Q: The target is the IIA component of a mannose/fructose/sorbose family PTS system from Helcococcus kunzii: MKLVICTHGKSAKELLESAEMIAGKQDNVVSLDFTDGCDLEELKSNLKKEILGDNNSVIVMVDLKGGTPFNLAFPFVIEKENCQMITGVNVAMLIEFFLSRTSIESIDQLVDSVIECGKESIDKISNLNQDKENEIFDDGI

The starting design is a 73-residue minibinder: MKWTHEELLQEATKTKFKALNGELSKKEAKEKLKFFENILKNAKKYVDNPGEEELFKFLLSRAIREIKKEIAQ

Computed backbone of the complex, before any changes:
């Protein structure tokens, strides 16, 4: 299963490198940067090639729902049968994806696990350490 | 120690998805849980960097919880 990461700025590459510190070096992953002044037609072409040019299942991770990476990738994600997109990418999502993709063929189960991990990795830490109550409330939904 | 922290996380993740897919008997799941829970209790022995012990415990405990959830049904 292939991963395509596309974000504002250079964070796609840096997020990948951060995740590889924990999960080890990864194959079958591409990072594409939406930088200031970049050629949008070239970025769209690269997204098309990386998403549609592969017969394997593809997961696309972007930083912001409704941003340029999201909007450029969206038509290719919808066109491809074995493709899903995740927004709000973080390092924990990448680690979970890399740990999981060798053990599961179901895109839905993989994506659900990645999103859940990403949400669970976000927490509030303070000198009073009150965040556990909020996590319990979220579990109740 | 025969297992690295990466190998343990991979094995726990595989076990989780086998449980989710109904490919793991209750007996096998309980044996795997016993193994992973012992690793979790002794997590410090399996991480080279002490500063990453809590990250390893987070990832491993998450897998354990999902396995328990599936065999409770």
């Amino acid at each position: 299963m292939k991963l395509v990461i596309c974000t504002h700025g250079k964070s796609a590459k840096e997020l990948l490198e951060s995740a590889e510190m924990i999960a080890g070096k990864q194959d079958n992953v591409v990072s594409l940067d939406f930088t200031d002044g970049c050629d949008l037609e070239e970025l769209k072409s690269n997204l098309k090639k990386e998403i549609l040019g592969d017969n394997n299942s593809v997961i696309v991770m972007v930083d912001l729902k409704g941003g340029t990476p999201f909007n450029l990738a969206f038509p290719f994600v919808i066109e491809k049968e074995n493709c899903q997109m995740i927004t709000g990418v973080n390092v924990a999502m990448l680690i979970e994806f890399f740990l999981s993709r060798t053990s599961i063929e179901s895109i839905d189960q993989l994506v659900d696990s990645v999103i859940e991990c990403g949400k669970e990795s976000i927490d509030k830490i303070s000198n009073l350490n009150q965040d556990k109550e909020n996590e319990i409330f979220d579990d109740g939904i | 120690m025969k297992w690295t922290h990466e190998e343990l996380l991979q094995e726990a993740t595989k076990t989780k998805f086998k449980a989710l897919n109904g490919e793991l008997s209750k007996k096998e799941a309980k044996e795997k849980l016993k193994f992973f829970e012992n690793i979790l209790k002794n997590a410090k022995k399996y991480v080279d960097n002490p500063g990453e012990e809590e990250l390893f415990k987070f990832l491993l405990s998450r897998a354990i919880r999902e396995i328990k959830k599936e065999i409770a049904q």

How does it sit on the target?

A: It has no reliably predicted position. All structures and outcomes here come from computation, not from experiment.

Q: Does the binder mutation Phe17Trp gain or lose affinity compared with the start?

A: It gains a great deal of predicted affinity and becomes the parent sequence, on which further mutations are made. The binder now settles into place. Trp17, in helix 1, hydrogen-bonds to target Ser100 and rests against Ser100, Ser103, Ile104, Gln109 and Ser113. Its larger ring, with an NH donor that phenylalanine lacks, probably suits this partly polar patch.

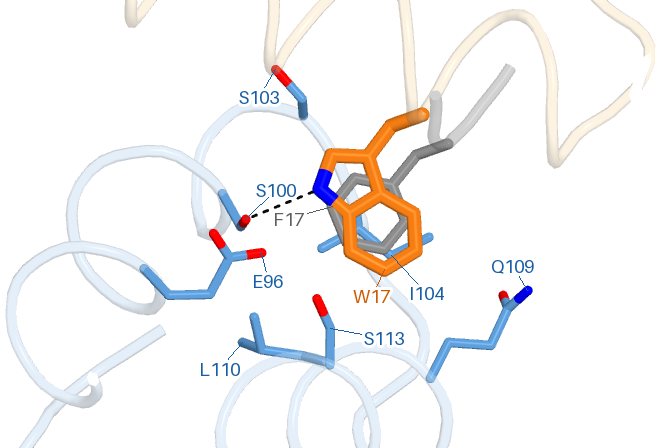
Phe17Trp, with the old side chain gray, the new one orange and target residues, including Ser100, Ile104 and Gln109, blue. Here and below, any dashes link polar atoms that lie close in one sampled model; only those that persist from model to model count as bonds in the text.

Q: Would you label Lys16Arg a gain, a loss or neutral for binding?

A: Neutral, as predicted, so the parent sequence keeps lysine. Both side chains form a salt bridge with target Glu96 and a hydrogen bond to Ser113. Arginine adds a bond to target Ser100, without evident benefit.

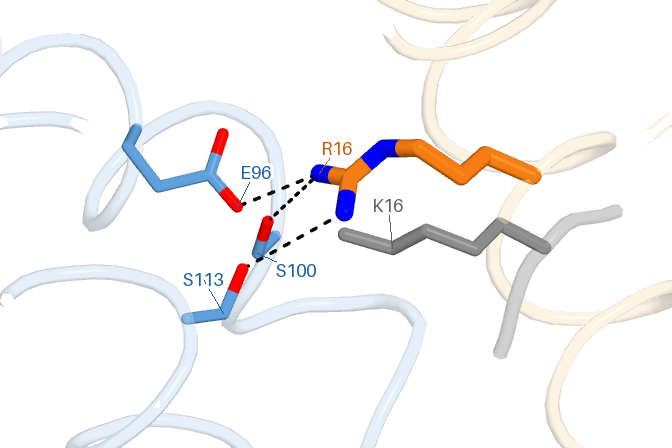
Lys16Arg beside target Glu96, Ser100 and Ser113.

Q: Does Lys16Glu/Glu54Gln hold the target more tightly?

A: Seemingly not; its modelled grip loosens greatly, and the pair is dropped. The binder can no longer be placed reliably. Binder Glu54 had no lasting contact, whereas Lys16 paired with target Glu96. Charge repulsion there is a plausible cause, though this design doesn't separate the mutations.

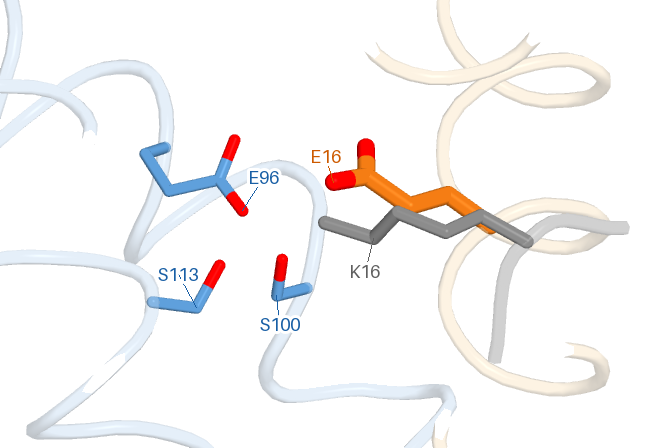
Lys16Glu laid onto the earlier pose, near target Glu96, Ser100 and Ser113.

Q: Would you expect Phe58Leu to destabilise the complex?

A: Yes, it is predicted to, so Phe58 stays. Its ring, on helix 3, lies against target Glu120 and Ser121, while the smaller leucine finds no steady partner. Binder Glu6 gains contact with target Gly24, but binder Lys16, Leu59 and Arg62 lose their respective links to Ser113, Ile95 and Glu96. The ring may help seat the wider interface.

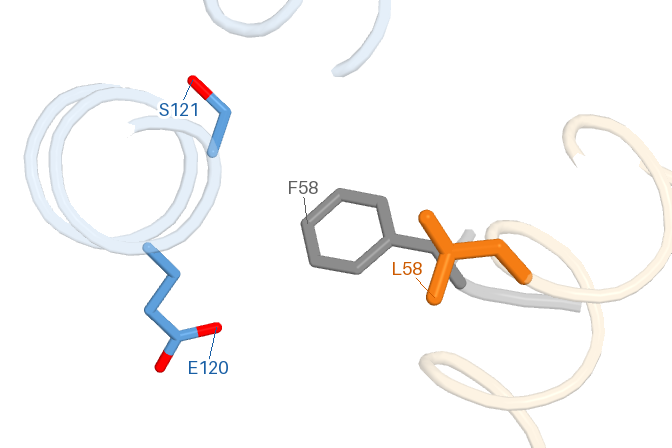
Phe58Leu beside target Glu120 and Ser121.

Q: How's binding affected by Leu55Tyr?

A: Negatively, in the prediction, and leucine is retained. Leu55, in helix 3, touches target Ile22; tyrosine also reaches Ala92 and Ile95. However, binder Leu59 loses Ile95, and Lys16 loses its bond to target Ser113. The bulkier ring may displace a neighbour from this hydrophobic patch.

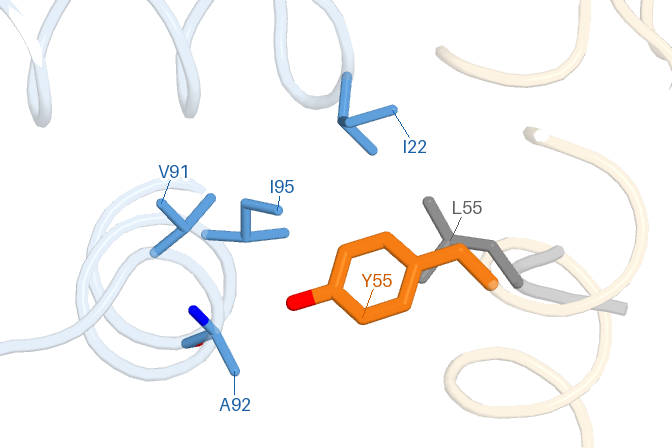
Leu55Tyr among target Ile22, Val91, Ala92 and Ile95.

Q: Does Lys16Ala improve recognition of the target?

A: No, predicted recognition worsens sharply, and the mutation is discarded. Alanine can supply neither the salt bridge to target Glu96 nor the hydrogen bond to Ser113, and no dependable pose remains. Removing the lysine side chain is apparently enough, even without reversing its charge.

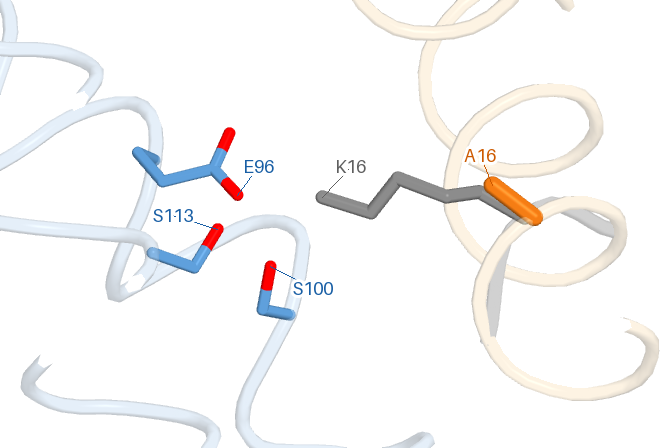
Lys16Ala laid onto the earlier pose, near target Glu96, Ser100 and Ser113.

Q: Does Glu54Ile gain or lose affinity against the parent sequence?

A: Neither; computed affinity is about conserved, and Glu54 stays. Neither side chain at this helix 3 position consistently meets the target, so the added hydrophobic surface presumably has little to work with.

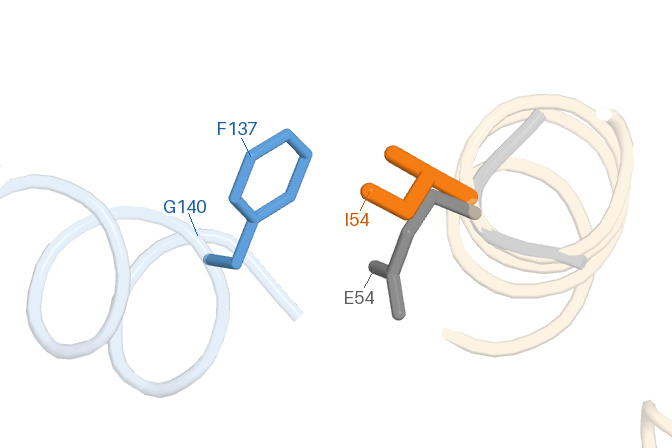
Glu54Ile with target Phe137 and Gly140.

Q: Is Asn21Met a gain, a loss or neutral?

A: Neutral for predicted binding, so it isn't kept. Binder Asn21, in helix 1, grazes target Ser103, Ile104 and Gln109. Methionine settles against Ile104, a reasonable hydrophobic match that seems to add little.

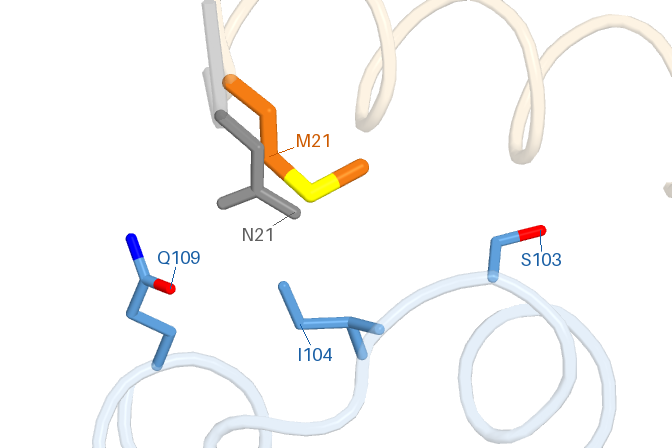
Asn21Met beside target Ser103, Ile104 and Gln109.

Q: Does Arg62Lys hold on more tightly?

A: Seemingly not; its predicted grip loosens, so arginine remains. From helix 3, Arg62 forms salt bridges with target Glu96, Glu116 and Glu120, bonds to the Ser113 backbone and leans on Cys117 and Glu120. Lysine keeps only the Glu120 bridge. Binder Phe58 also loses its packing and Lys16 its hydrogen bond, though Glu6 gains target Gly24. Arginine's broad guanidinium group probably links partners that a single amine cannot.

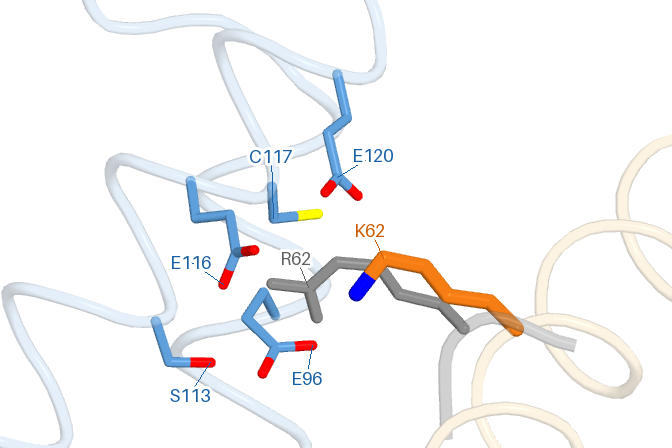
Arg62Lys among target Glu96, Ser113, Glu116, Cys117 and Glu120.

Q: Would you expect Glu6Gln/Leu59Met to destabilise the complex?

A: No, the modelled complex is stabilised, and this becomes the parent sequence. In helix 1, Glu6 only skimmed target Ile22, Ala23 and Gly24, while Gln6 rests on the latter two. In helix 3, Met59 keeps leucine's contact with target Ile95 and adds Glu96 and Cys117.

Binder His5 now touches target Ile22 and bonds to the Met21 backbone, and binder Gln10 bonds to Thr102, while Lys16 loses its bond to target Ser113. Neither mutation can be credited alone.

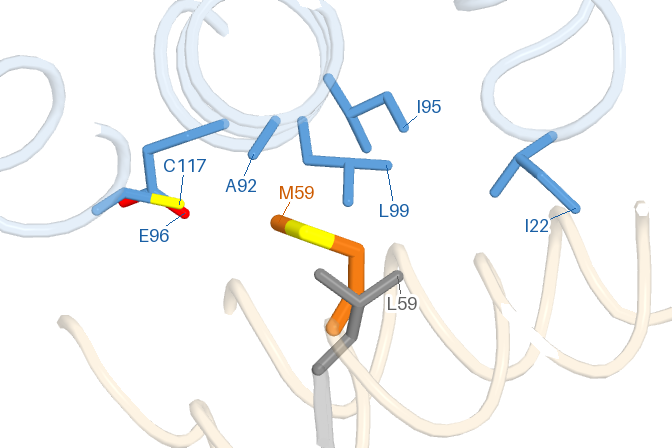
Leu59Met among target residues including Ile95, Glu96, Leu99 and Cys117.

Q: How's binding affected by Asn49Ile?

A: Negatively, by prediction, so Asn49 stays. This loop residue brushes target Met21, and isoleucine only brushes Met21 and Ile22. Binder Met59 gains target Ile22, but His5 loses its links to Met21 and Ile22, and binder Leu9 leaves target Leu99. The loop change may shift helix 1.

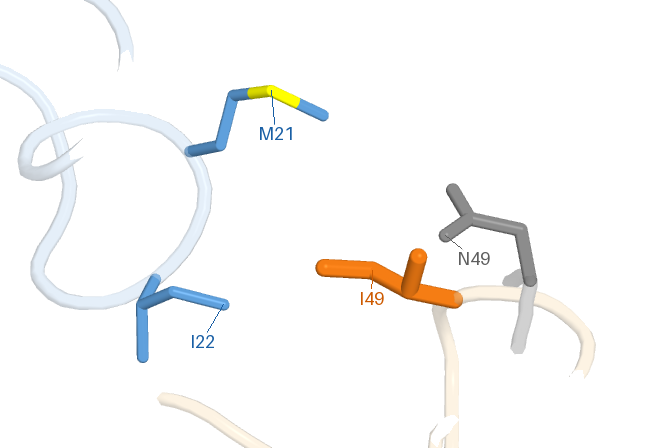
Asn49Ile beside target Met21 and Ile22.

Q: Does Glu52Gln improve recognition?

A: Yes, predicted recognition improves, and the mutation joins the parent sequence. Gln52, in helix 3, keeps glutamate's contact with target Ile22 and adds a hydrogen bond to the Met21 backbone, plausibly because an amide can donate one where a carboxylate cannot. Binder His5 gives up its own bond there. Meanwhile, binder Phe56 and Phe58 reach target Ile22 and Ala92 respectively, and Arg62 gains a bond to target Ser113.

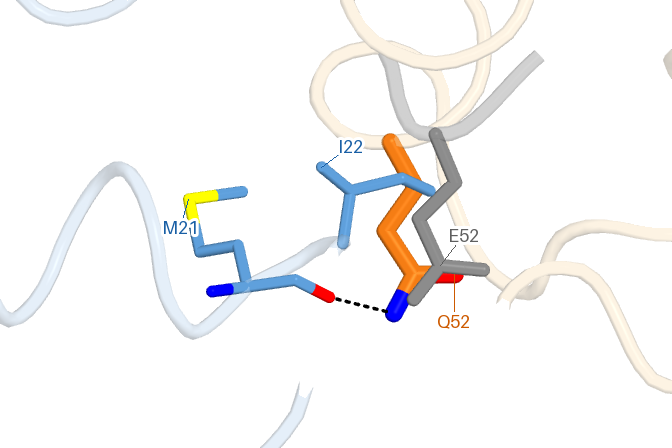
Glu52Gln beside target Met21 and Ile22.

Q: Does Glu54Met gain or lose affinity?

A: Neither; expected affinity is about the same, and the parent sequence stands. Like glutamate, methionine has no steady partner here. Binder Phe58 loses target Ala92 and Arg62 loses its new bond to Ser113, which suggests those contacts matter little.

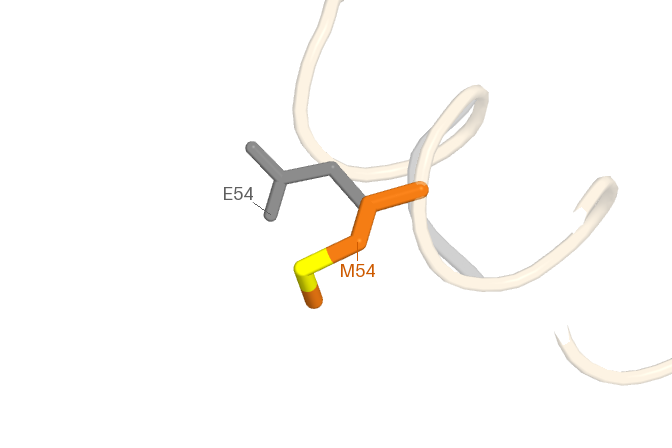
Glu54Met, with no target residue close enough to draw.

Q: How would you label Ser61Gln: gain, loss or neutral?

A: Neutral in the prediction, so serine stays. Even with glutamine's longer reach, this helix 3 position makes no persistent contact with the target.

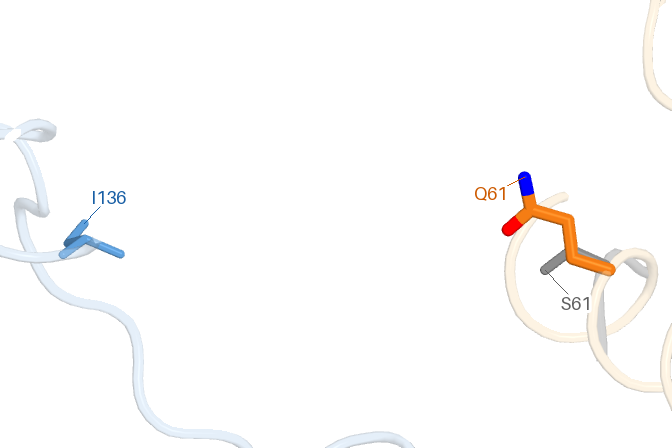
Ser61Gln with target Ile136.

Q: Does Lys16Ile/Ala72Tyr grip the target more tightly?

A: Seemingly not; its computed grip is far looser, and neither mutation is kept. The binder again lacks a reliable placement. Ala72, in helix 3, only grazed target Ile141, while Lys16 paired with target Glu96. Losing that salt bridge would fit the Lys16Ala result, although the tyrosine may contribute.

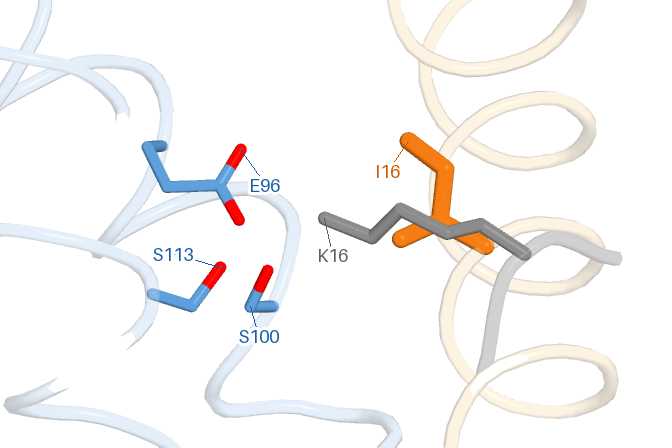
Lys16Ile laid onto the earlier pose, near target Glu96, Ser100 and Ser113.

Q: Would you expect Gln6Lys to destabilise the complex?

A: No, predicted stability stays about the same, and Gln6 remains. In the current parent sequence, glutamine touches target Ala23 and hydrogen-bonds to its backbone. Lysine keeps only the packing, so that bond appears dispensable.

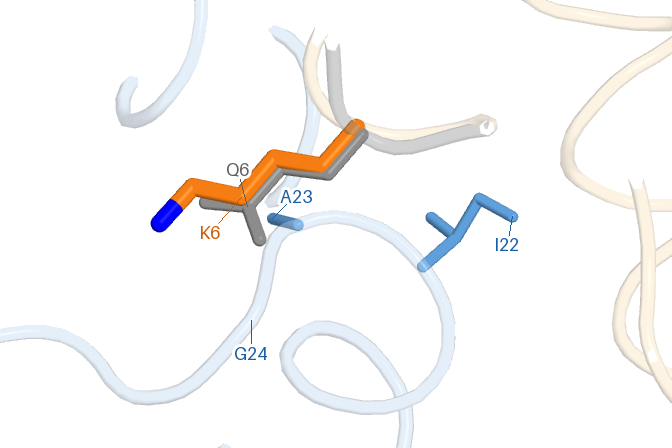
Gln6Lys beside target Ile22, Ala23 and Gly24.

Q: How's binding affected by Lys16Arg/Pro50Ala?

A: Positively, as modelled, and both mutations are carried forward. Arg16 preserves lysine's salt bridge with target Glu96 and adds hydrogen bonds to Ser100 and Ser113. Binder position 50, at the start of helix 3, has no steady contact as proline or alanine. Lys16Arg alone was neutral in an earlier parent sequence, so the gain could reflect Ala50, arginine's changed surroundings or both.

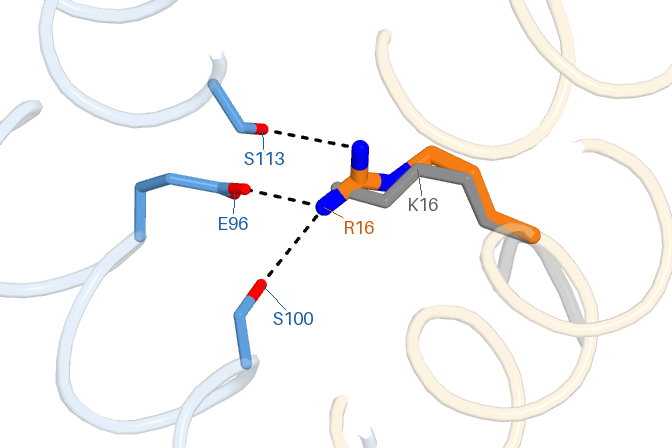
Lys16Arg beside target Glu96, Ser100 and Ser113.

Q: Which design is best overall?

A: That last one, Glu6Gln/Lys16Arg/Phe17Trp/Pro50Ala/Glu52Gln/Leu59Met, which has a confidently modelled interface and is predicted to bind far better than the start: MKWTHQELLQEATKTRWKALNGELSKKEAKEKLKFFENILKNAKKYVDNAGQEELFKFMLSRAIREIKKEIAQ

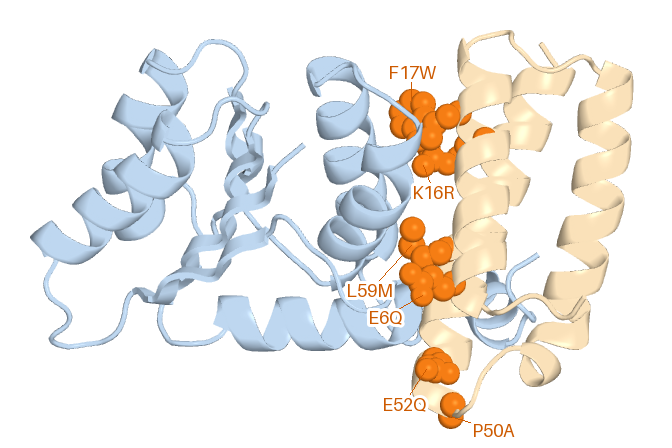
The final complex, with the target pale blue, the binder pale orange and side chains that differ from the start as orange spheres.

Q: What does this target want from a binder?

A: The predictions favor tryptophan at binder position 17, against the patch around target Ser100 and Ile104, and positive charges facing the target's glutamates: lysine or arginine at 16 for Glu96, and specifically arginine at 62 for Glu96 and Glu120.

They also favor fitted hydrophobic packing from helix 3, with Leu55 on target Ile22 and Ile95, and Phe58 on target Glu120 and Ser121. Glutamine at 52 offers an amide to the target's Met21 backbone. Binder Met59 with Gln6, and Ala50 with Arg16, show gains only as pairs, while the substitutions tried alone at 21, 54 and 61 make little difference.

The predictions argue against removing the positive charge at binder position 16, using lysine at 62, shrinking 58 to leucine, enlarging 55 to tyrosine or putting isoleucine in the loop at 49.